Student: How does a binder hold a surface that mixes greasy side chains, exposed backbone and scattered charges? The target is a bacterial pyridoxamine 5'-phosphate oxidase N-terminal domain-containing protein.

Its sequence is: MVSISAPVQTLLGTDAVAHCWTMNKNGTPQVSVVWVIAQGDEILFGTDAHSQKALNLRRDPKVVLSIKDTERNERGYQRHLVIRGTARIEVGPDPALMDQLARKYTGLTHHPLALRDSPTCAVVRVTIDRISGVGPWIDEIDLTESLERVPQLS

The starting 76-residue minibinder is: GKLGLTPEEKERLIRVAEQFADEYDSLDYMLAMLVLFRKKLPKEDFERFYDEVFKGVNKDFTPEEILARIKKFLNR

Co-folded model of the target and the binder:
Amino acid sequence: MVSISAPVQTLLGTDAVAHCWTMNKNGTPQVSVVWVIAQGDEILFGTDAHSQKALNLRRDPKVVLSIKDTERNERGYQRHLVIRGTARIEVGPDPALMDQLARKYTGLTHHPLALRDSPTCAVVRVTIDRISGVGPWIDEIDLTESLERVPQLS
Amino acid sequence: GKLGLTPEEKERLIRVAEQFADEYDSLDYMLAMLVLFRKKLPKEDFERFYDEVFKGVNKDFTPEEILARIKKFLNR
Repeated sequence: MVSISAPVQTLLGTDAVAHCWTMNKNGTPQVSVVWVIAQGDEILFGTDAHSQKALNLRRDPKVVLSIKDTERNERGYQRHLVIRGTARIEVGPDPALMDQLARKYTGLTHHPLALRDSPTCAVVRVTIDRISGVGPWIDEIDLTESLERVPQLS
Repeated sequence: GKLGLTPEEKERLIRVAEQFADEYDSLDYMLAMLVLFRKKLPKEDFERFYDEVFKGVNKDFTPEEILARIKKFLNR
């Protein structure tokens, strides 16, 4: 189990959206946008139980979350967090979590899309298997050297 | 304008909203548009945006339906 470090907790506490990568049945990746929050050492997001990402995660629970930070490192590379994890899905209304996400990302008191009360609301809980990316995500050591050889990020 | 946005800013927002509507499913589109406009509008204007664009919206709305409401909101 990988613990969430203070810099990771700080980034996850912002309104930065996450790109969620799941695997389609035919082996191609599916990318979507999710609102995330840390709870203990897990990362949570909400979706609809019938969404493509939910269908994918039921078949293959491997998930990757990518979150862009607003900062660049001293070499000009865009800081970003990459979380590889294993997903569990709990279907059913979760008003408290949905409203917490809404407040974090929009300032609204309640989740805007009626998802919070929906019987098809699905909470995805991600157990962290590996953390990477450009930034101080592991032991507050800025991970810049391994990414010097990778393509430029957009 | 009523929103404090120039015509050029409104046009750019419409283009971004159109691009996202082609690429994202309904839930993802709605989440992306909420964050985009929360960052672009003062709080009072964002609340009006939400009330007008997302009134009565549920999971069965399409990105195209939300986009039409966004265009109407920006062109008032």

Tutor: It must cover the nonpolar patches while giving buried polar groups partners. Every structure and outcome here is computed, not measured. Each variant is compared with the best design so far, the parent.

Student: Would Y24L with M30R strengthen the binder's grip?

Tutor: No, the predicted grip weakens. In the parent, Tyr24 rests on target Val33 and Met30 on target Leu113. Charge beside that leucine may be costly, but the variant has no reliable pose to inspect.

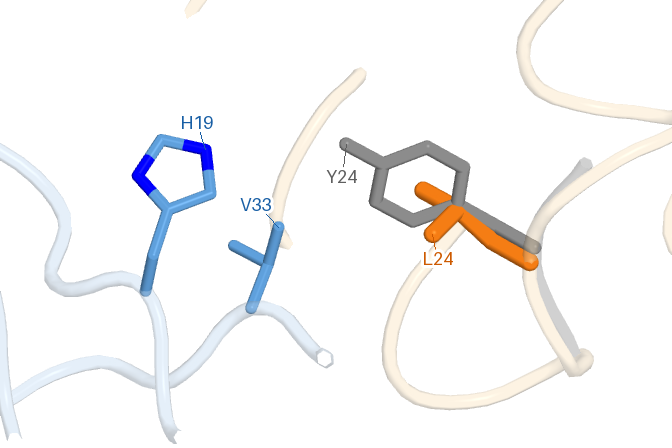
Y24L near target His19 and Val33, with the old side chain gray, the new orange and target residues blue. Dashes in these pictures mark polar contacts in a single prediction; the text goes by what most predictions agree on, which may be fewer bonds.

Student: How would you categorise L27M with F46R?

Tutor: Affinity-reducing, by prediction. The parent's Leu27 meets target Thr47 and Leu115, and its Phe46 meets target Thr106. The variant cannot be placed with confidence, so either swap could be responsible.

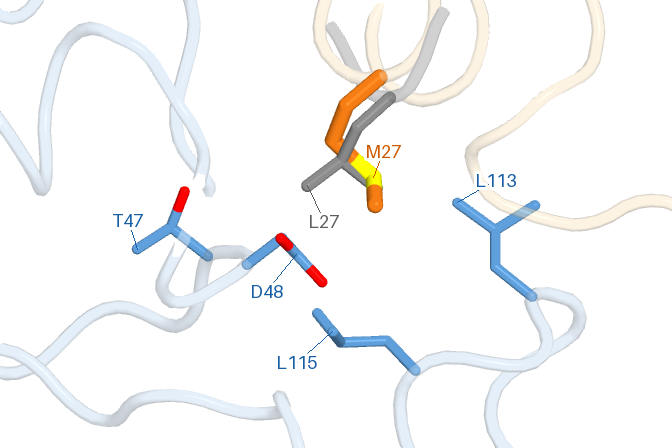
L27M near target Thr47, Asp48, Leu113 and Leu115.

Student: Can M30V with F46M be regarded as beneficial?

Tutor: No, it is predicted to be detrimental. Shortening one side chain and removing the other's ring might loosen packing against target Leu113 and Thr106, though no trustworthy pose emerges.

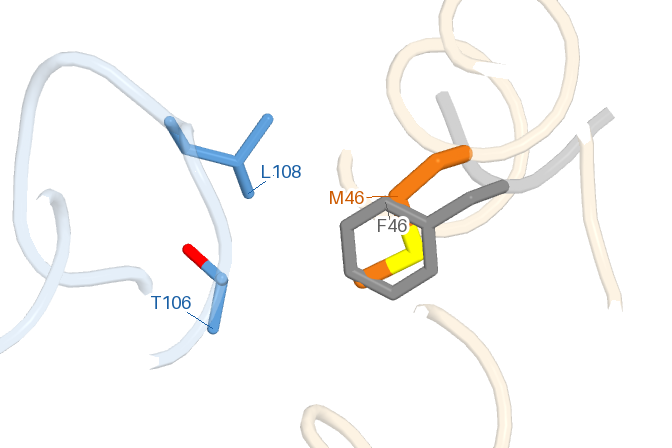
F46M near target Thr106 and Leu108.

Student: Would V35P with K39R tighten the hold?

Tutor: Yes, modelled binding strengthens, and this becomes the parent. In the binder's second helix, Val35 touches target Val17, Trp35 and Tyr105; proline keeps only Tyr105. Arg39 preserves lysine's salt bridge to target Asp15. Binder Leu31 gains a backbone hydrogen bond to target Trp35, so the helix may sit differently, though neither swap is tested alone.

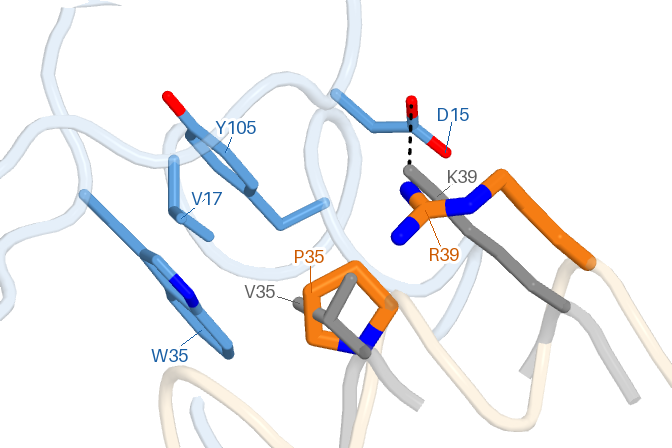
V35P and K39R near target Asp15, Val17, Trp35 and Tyr105.

Student: Which category fits L31A with N58L?

Tutor: Affinity-neutral, as computed, so the parent stays. Unlike Leu31, Ala31 misses target Leu113, but it keeps target Val33, Trp35 and the backbone bond. Binder Val57 now meets Leu113 and the new Leu58 grazes it, perhaps compensating.

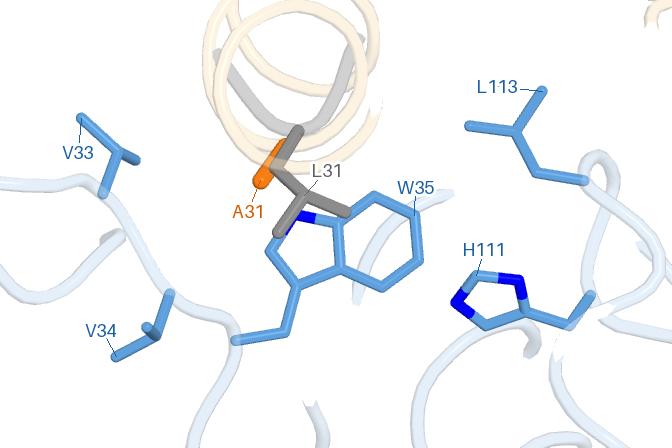
L31A near target Val33, Trp35 and Leu113.

Student: Can L27F with F54G be counted as helpful?

Tutor: No, it is inconsequential in the predictions. Phe27 keeps target Leu113 and adds Leu115, while binder position 54 only brushes target Pro112 either way. Binder Met30 loses Pro112, possibly offsetting the gain.

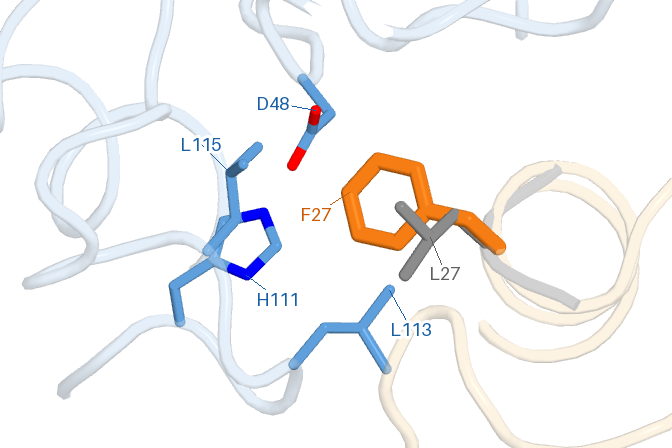
L27F near target Leu113 and Leu115.

Student: Would L31F with P35A strengthen binding?

Tutor: No, predicted binding is far weaker. Phe31 keeps target Trp35 and reaches His111 and Leu115, but loses Val33, Leu113 and the backbone bond. Ala35 gives up target Tyr105. The ring may be too bulky to let the helix settle.

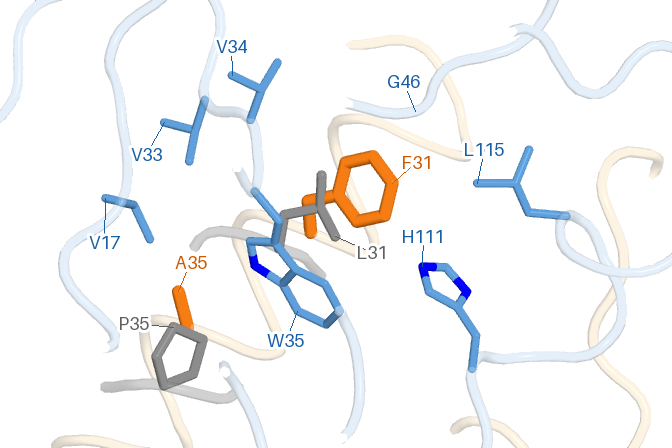
L31F and P35A near target Val17, Val33, Trp35, His111 and Leu115.

Student: How do you classify L31I with L34Y?

Tutor: Affinity-reducing, as modelled. Ile31 loses target Leu113 and the backbone bond to Trp35, while Tyr34 loses target Pro112. Branching near the backbone or the larger ring could be disturbing the fit.

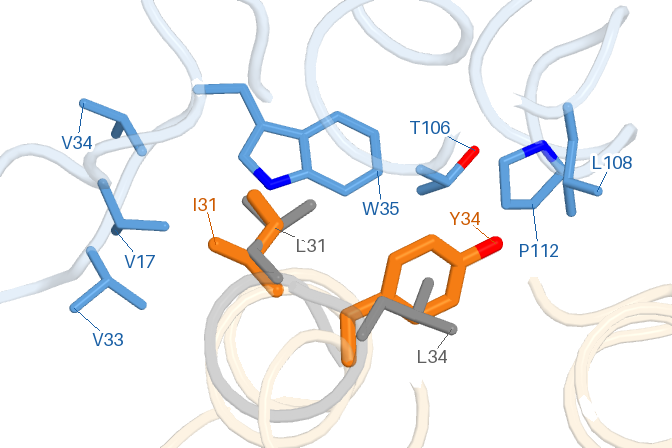
L31I and L34Y near target Val33, Trp35, Thr106 and Pro112.

Student: Is R39M with F46D beneficial for engagement?

Tutor: No, it is predicted to be severely detrimental, with no dependable pose. Methionine cannot replace Arg39's salt bridge to target Asp15, and aspartate puts charge where Phe46 covers target Thr106. Either could explain it.

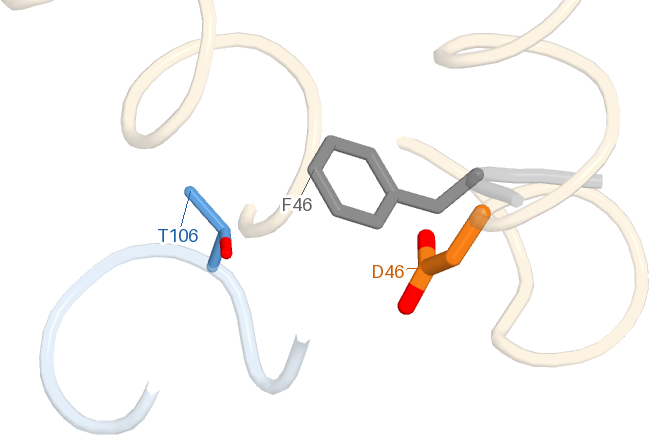
F46D near target Thr106.

Student: Would Y24F with L27R improve the grip?

Tutor: Yes, the computed grip strengthens, and both swaps carry forward. In a binder loop, Phe24 keeps target Val33 while shedding tyrosine's hydrogen bond to target His19. Arg27 lies against target Leu113 as leucine does, presumably using its hydrocarbon stem. Binder Tyr50 trades target Pro112 for packing and a backbone bond at His110. The source of the gain is unclear.

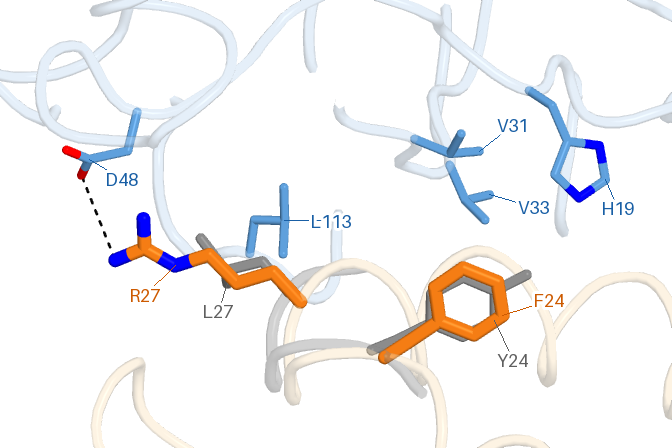
Y24F and L27R near target His19, Val33, Asp48 and Leu113.

Student: Where does F37V with E47L fall?

Tutor: Affinity-enhancing, by prediction, making it the parent. Before and after, binder position 37 has no lasting target contact and position 47 only skims target Leu108. Binder Met30 regains target Leu113, but the contacts do not really explain the improvement.

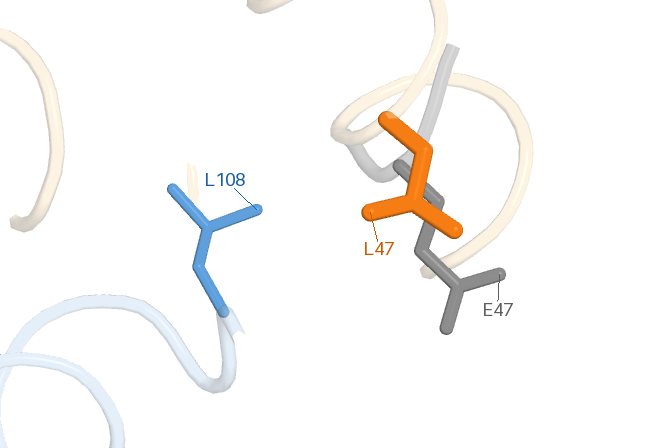
E47L near target Leu108.

Student: Can F24L with Y50E be considered beneficial?

Tutor: No, its expected effect is detrimental. Leu24 lets go of target Val33. In the binder's third helix, Glu50 keeps target Leu108 and hydrogen-bonds to His110, but loses Pro112. That bond apparently cannot repay the loss of both rings.

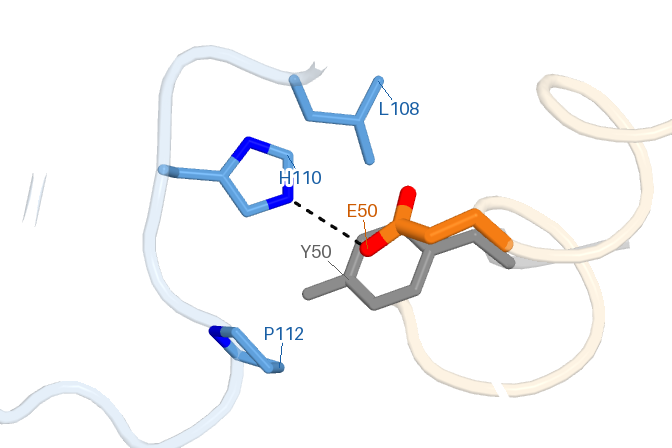
Y50E near target Leu108, His110 and Pro112.

Student: Would R27Q with R38Y strengthen the hold?

Tutor: No, the modelled hold weakens. Gln27 still touches target Leu113. Tyr38 rests on target Thr106 and Gly107 but lacks Arg38's hydrogen bonds to the backbone of target Lys104 and Thr106. Arginine's several donors suit exposed carbonyls, so that loss is the likelier cause.

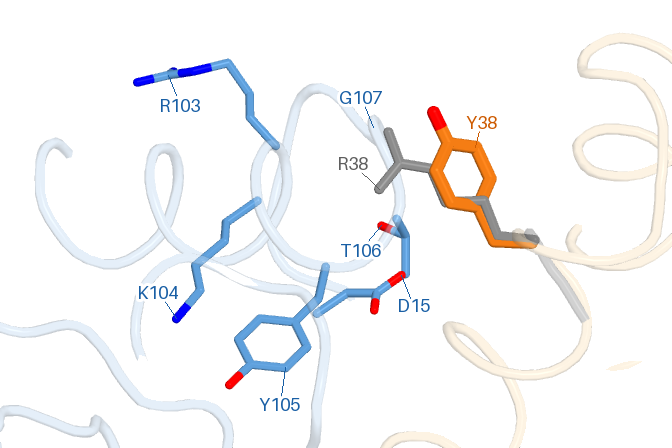
R38Y near target Lys104, Tyr105, Thr106 and Gly107.

Student: How would you categorise G4F with D22K?

Tutor: Affinity-neutral, as predicted. These binder positions, in an early loop and the first helix, make no stable target contact with either old or new side chains.

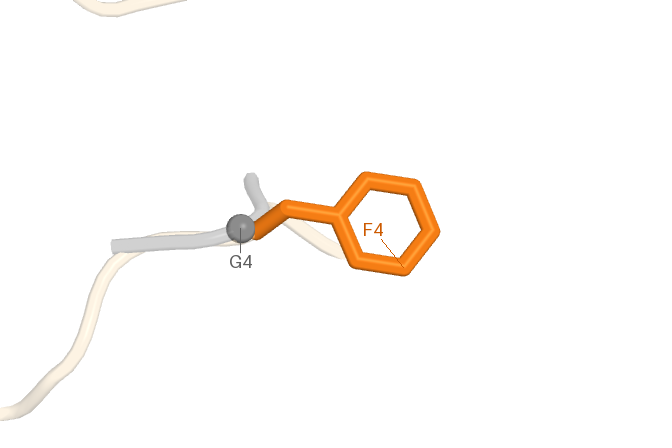
G4F, with no target residue close enough to draw.

Student: Can Y50V with P63A be called beneficial?

Tutor: No, it is computed to be strongly detrimental. Val50 keeps target Leu108 but loses Pro112. Binder Leu31 and Leu34 also lose target Leu113 and Pro112, respectively. Binder position 63 has no steady contact either way.

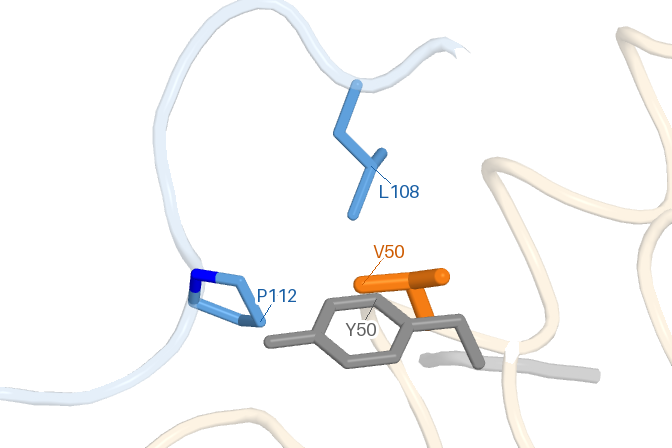
Y50V near target Leu108 and Pro112.

Student: Would Y50V with F61D strengthen binding?

Tutor: No, predicted binding weakens greatly. The same packing disappears, along with binder Arg38's bond to target Lys104. Neither residue at binder loop position 61 engages the target.

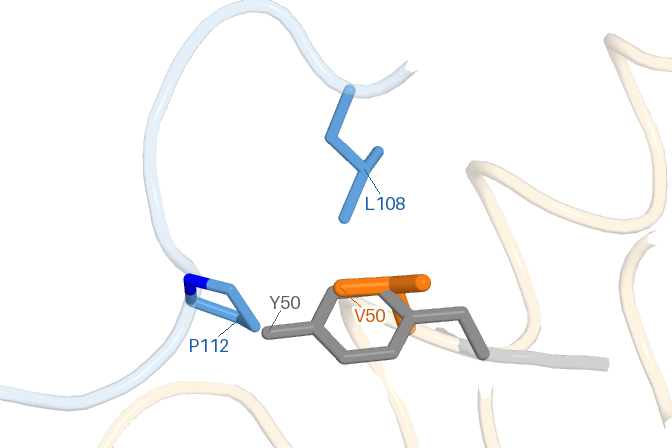
Y50V beside target Leu108 and Pro112.

Student: And the category for Y50V with D60E?

Tutor: Sharply affinity-reducing, as modelled. Those losses recur despite a new salt bridge from binder Arg27 to target Asp48, and binder position 60 makes no lasting contact. Similar results with three different partner swaps implicate Y50V, whose short side chain probably cannot span the target loop.

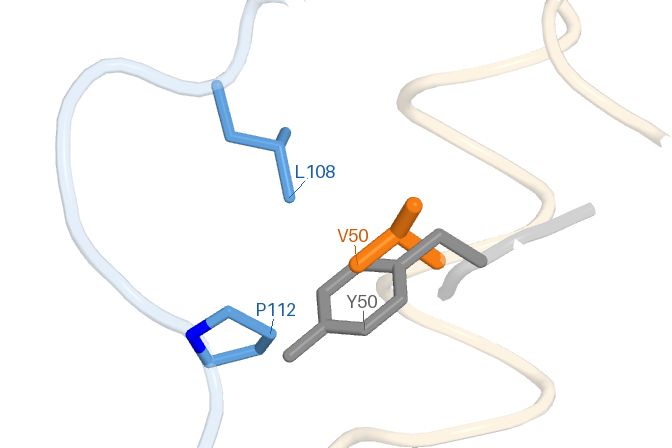
Y50V with target Leu108 and Pro112.

Student: Can R38Q with F46L be regarded as beneficial?

Tutor: No, it is predicted to be highly detrimental. Shorter, neutral glutamine may miss the target backbone that Arg38 reaches, and leucine may cover target Thr106 less well than Phe46. Without a credible pose, both remain inferences.

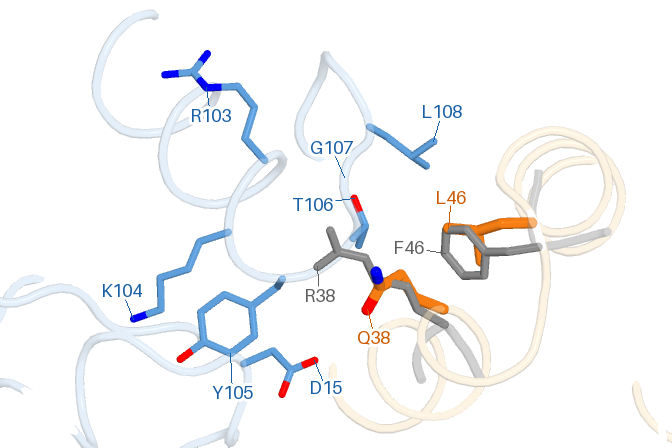
R38Q and F46L near target Lys104, Tyr105, Thr106 and Leu108.

Student: Which design comes out best, and what does this target want?

Tutor: The one carrying V35P, K39R, Y24F, L27R, F37V and E47L. It is predicted to be far better than the start, with a confidently modelled interface.

Its sequence is: GKLGLTPEEKERLIRVAEQFADEFDSRDYMLAMLPLVRRKLPKEDFLRFYDEVFKGVNKDFTPEEILARIKKFLNR

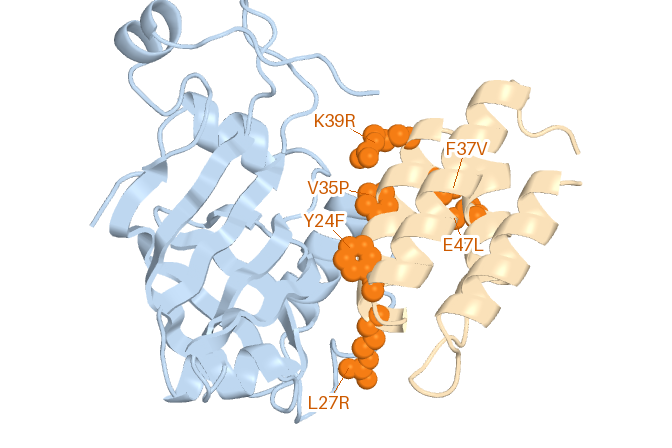
The final complex, with the target pale blue, the binder pale orange and side chains differing from the start as orange spheres.

Tutor: The predictions favor a helix with a moderately sized hydrophobic face: binder Met30, Leu31 and Leu34 together cover target Val33, Trp35, Pro112 and Leu113. Polar anchors flank it. Binder Asp28 hydrogen-bonds to the backbone of target Val33, Arg38 does so at target Lys104 and Thr106, and Arg39 pairs with target Asp15.

They also favor binder aromatics around that helix: Phe24 on target Val33, Phe46 on target Thr106, and Tyr50 across target Leu108 and Pro112. Binder Pro35 fits against target Tyr105, and binder position 27 accepts leucine, phenylalanine or arginine beside target Leu113.

The clearest thing to avoid is shrinking binder Tyr50 to valine. Replacing its Phe46, Arg38 or Met30, putting leucine at 24, or adding rings at 31 or 34 also accompanies weaker predicted binding, although paired swaps leave the individual blame uncertain.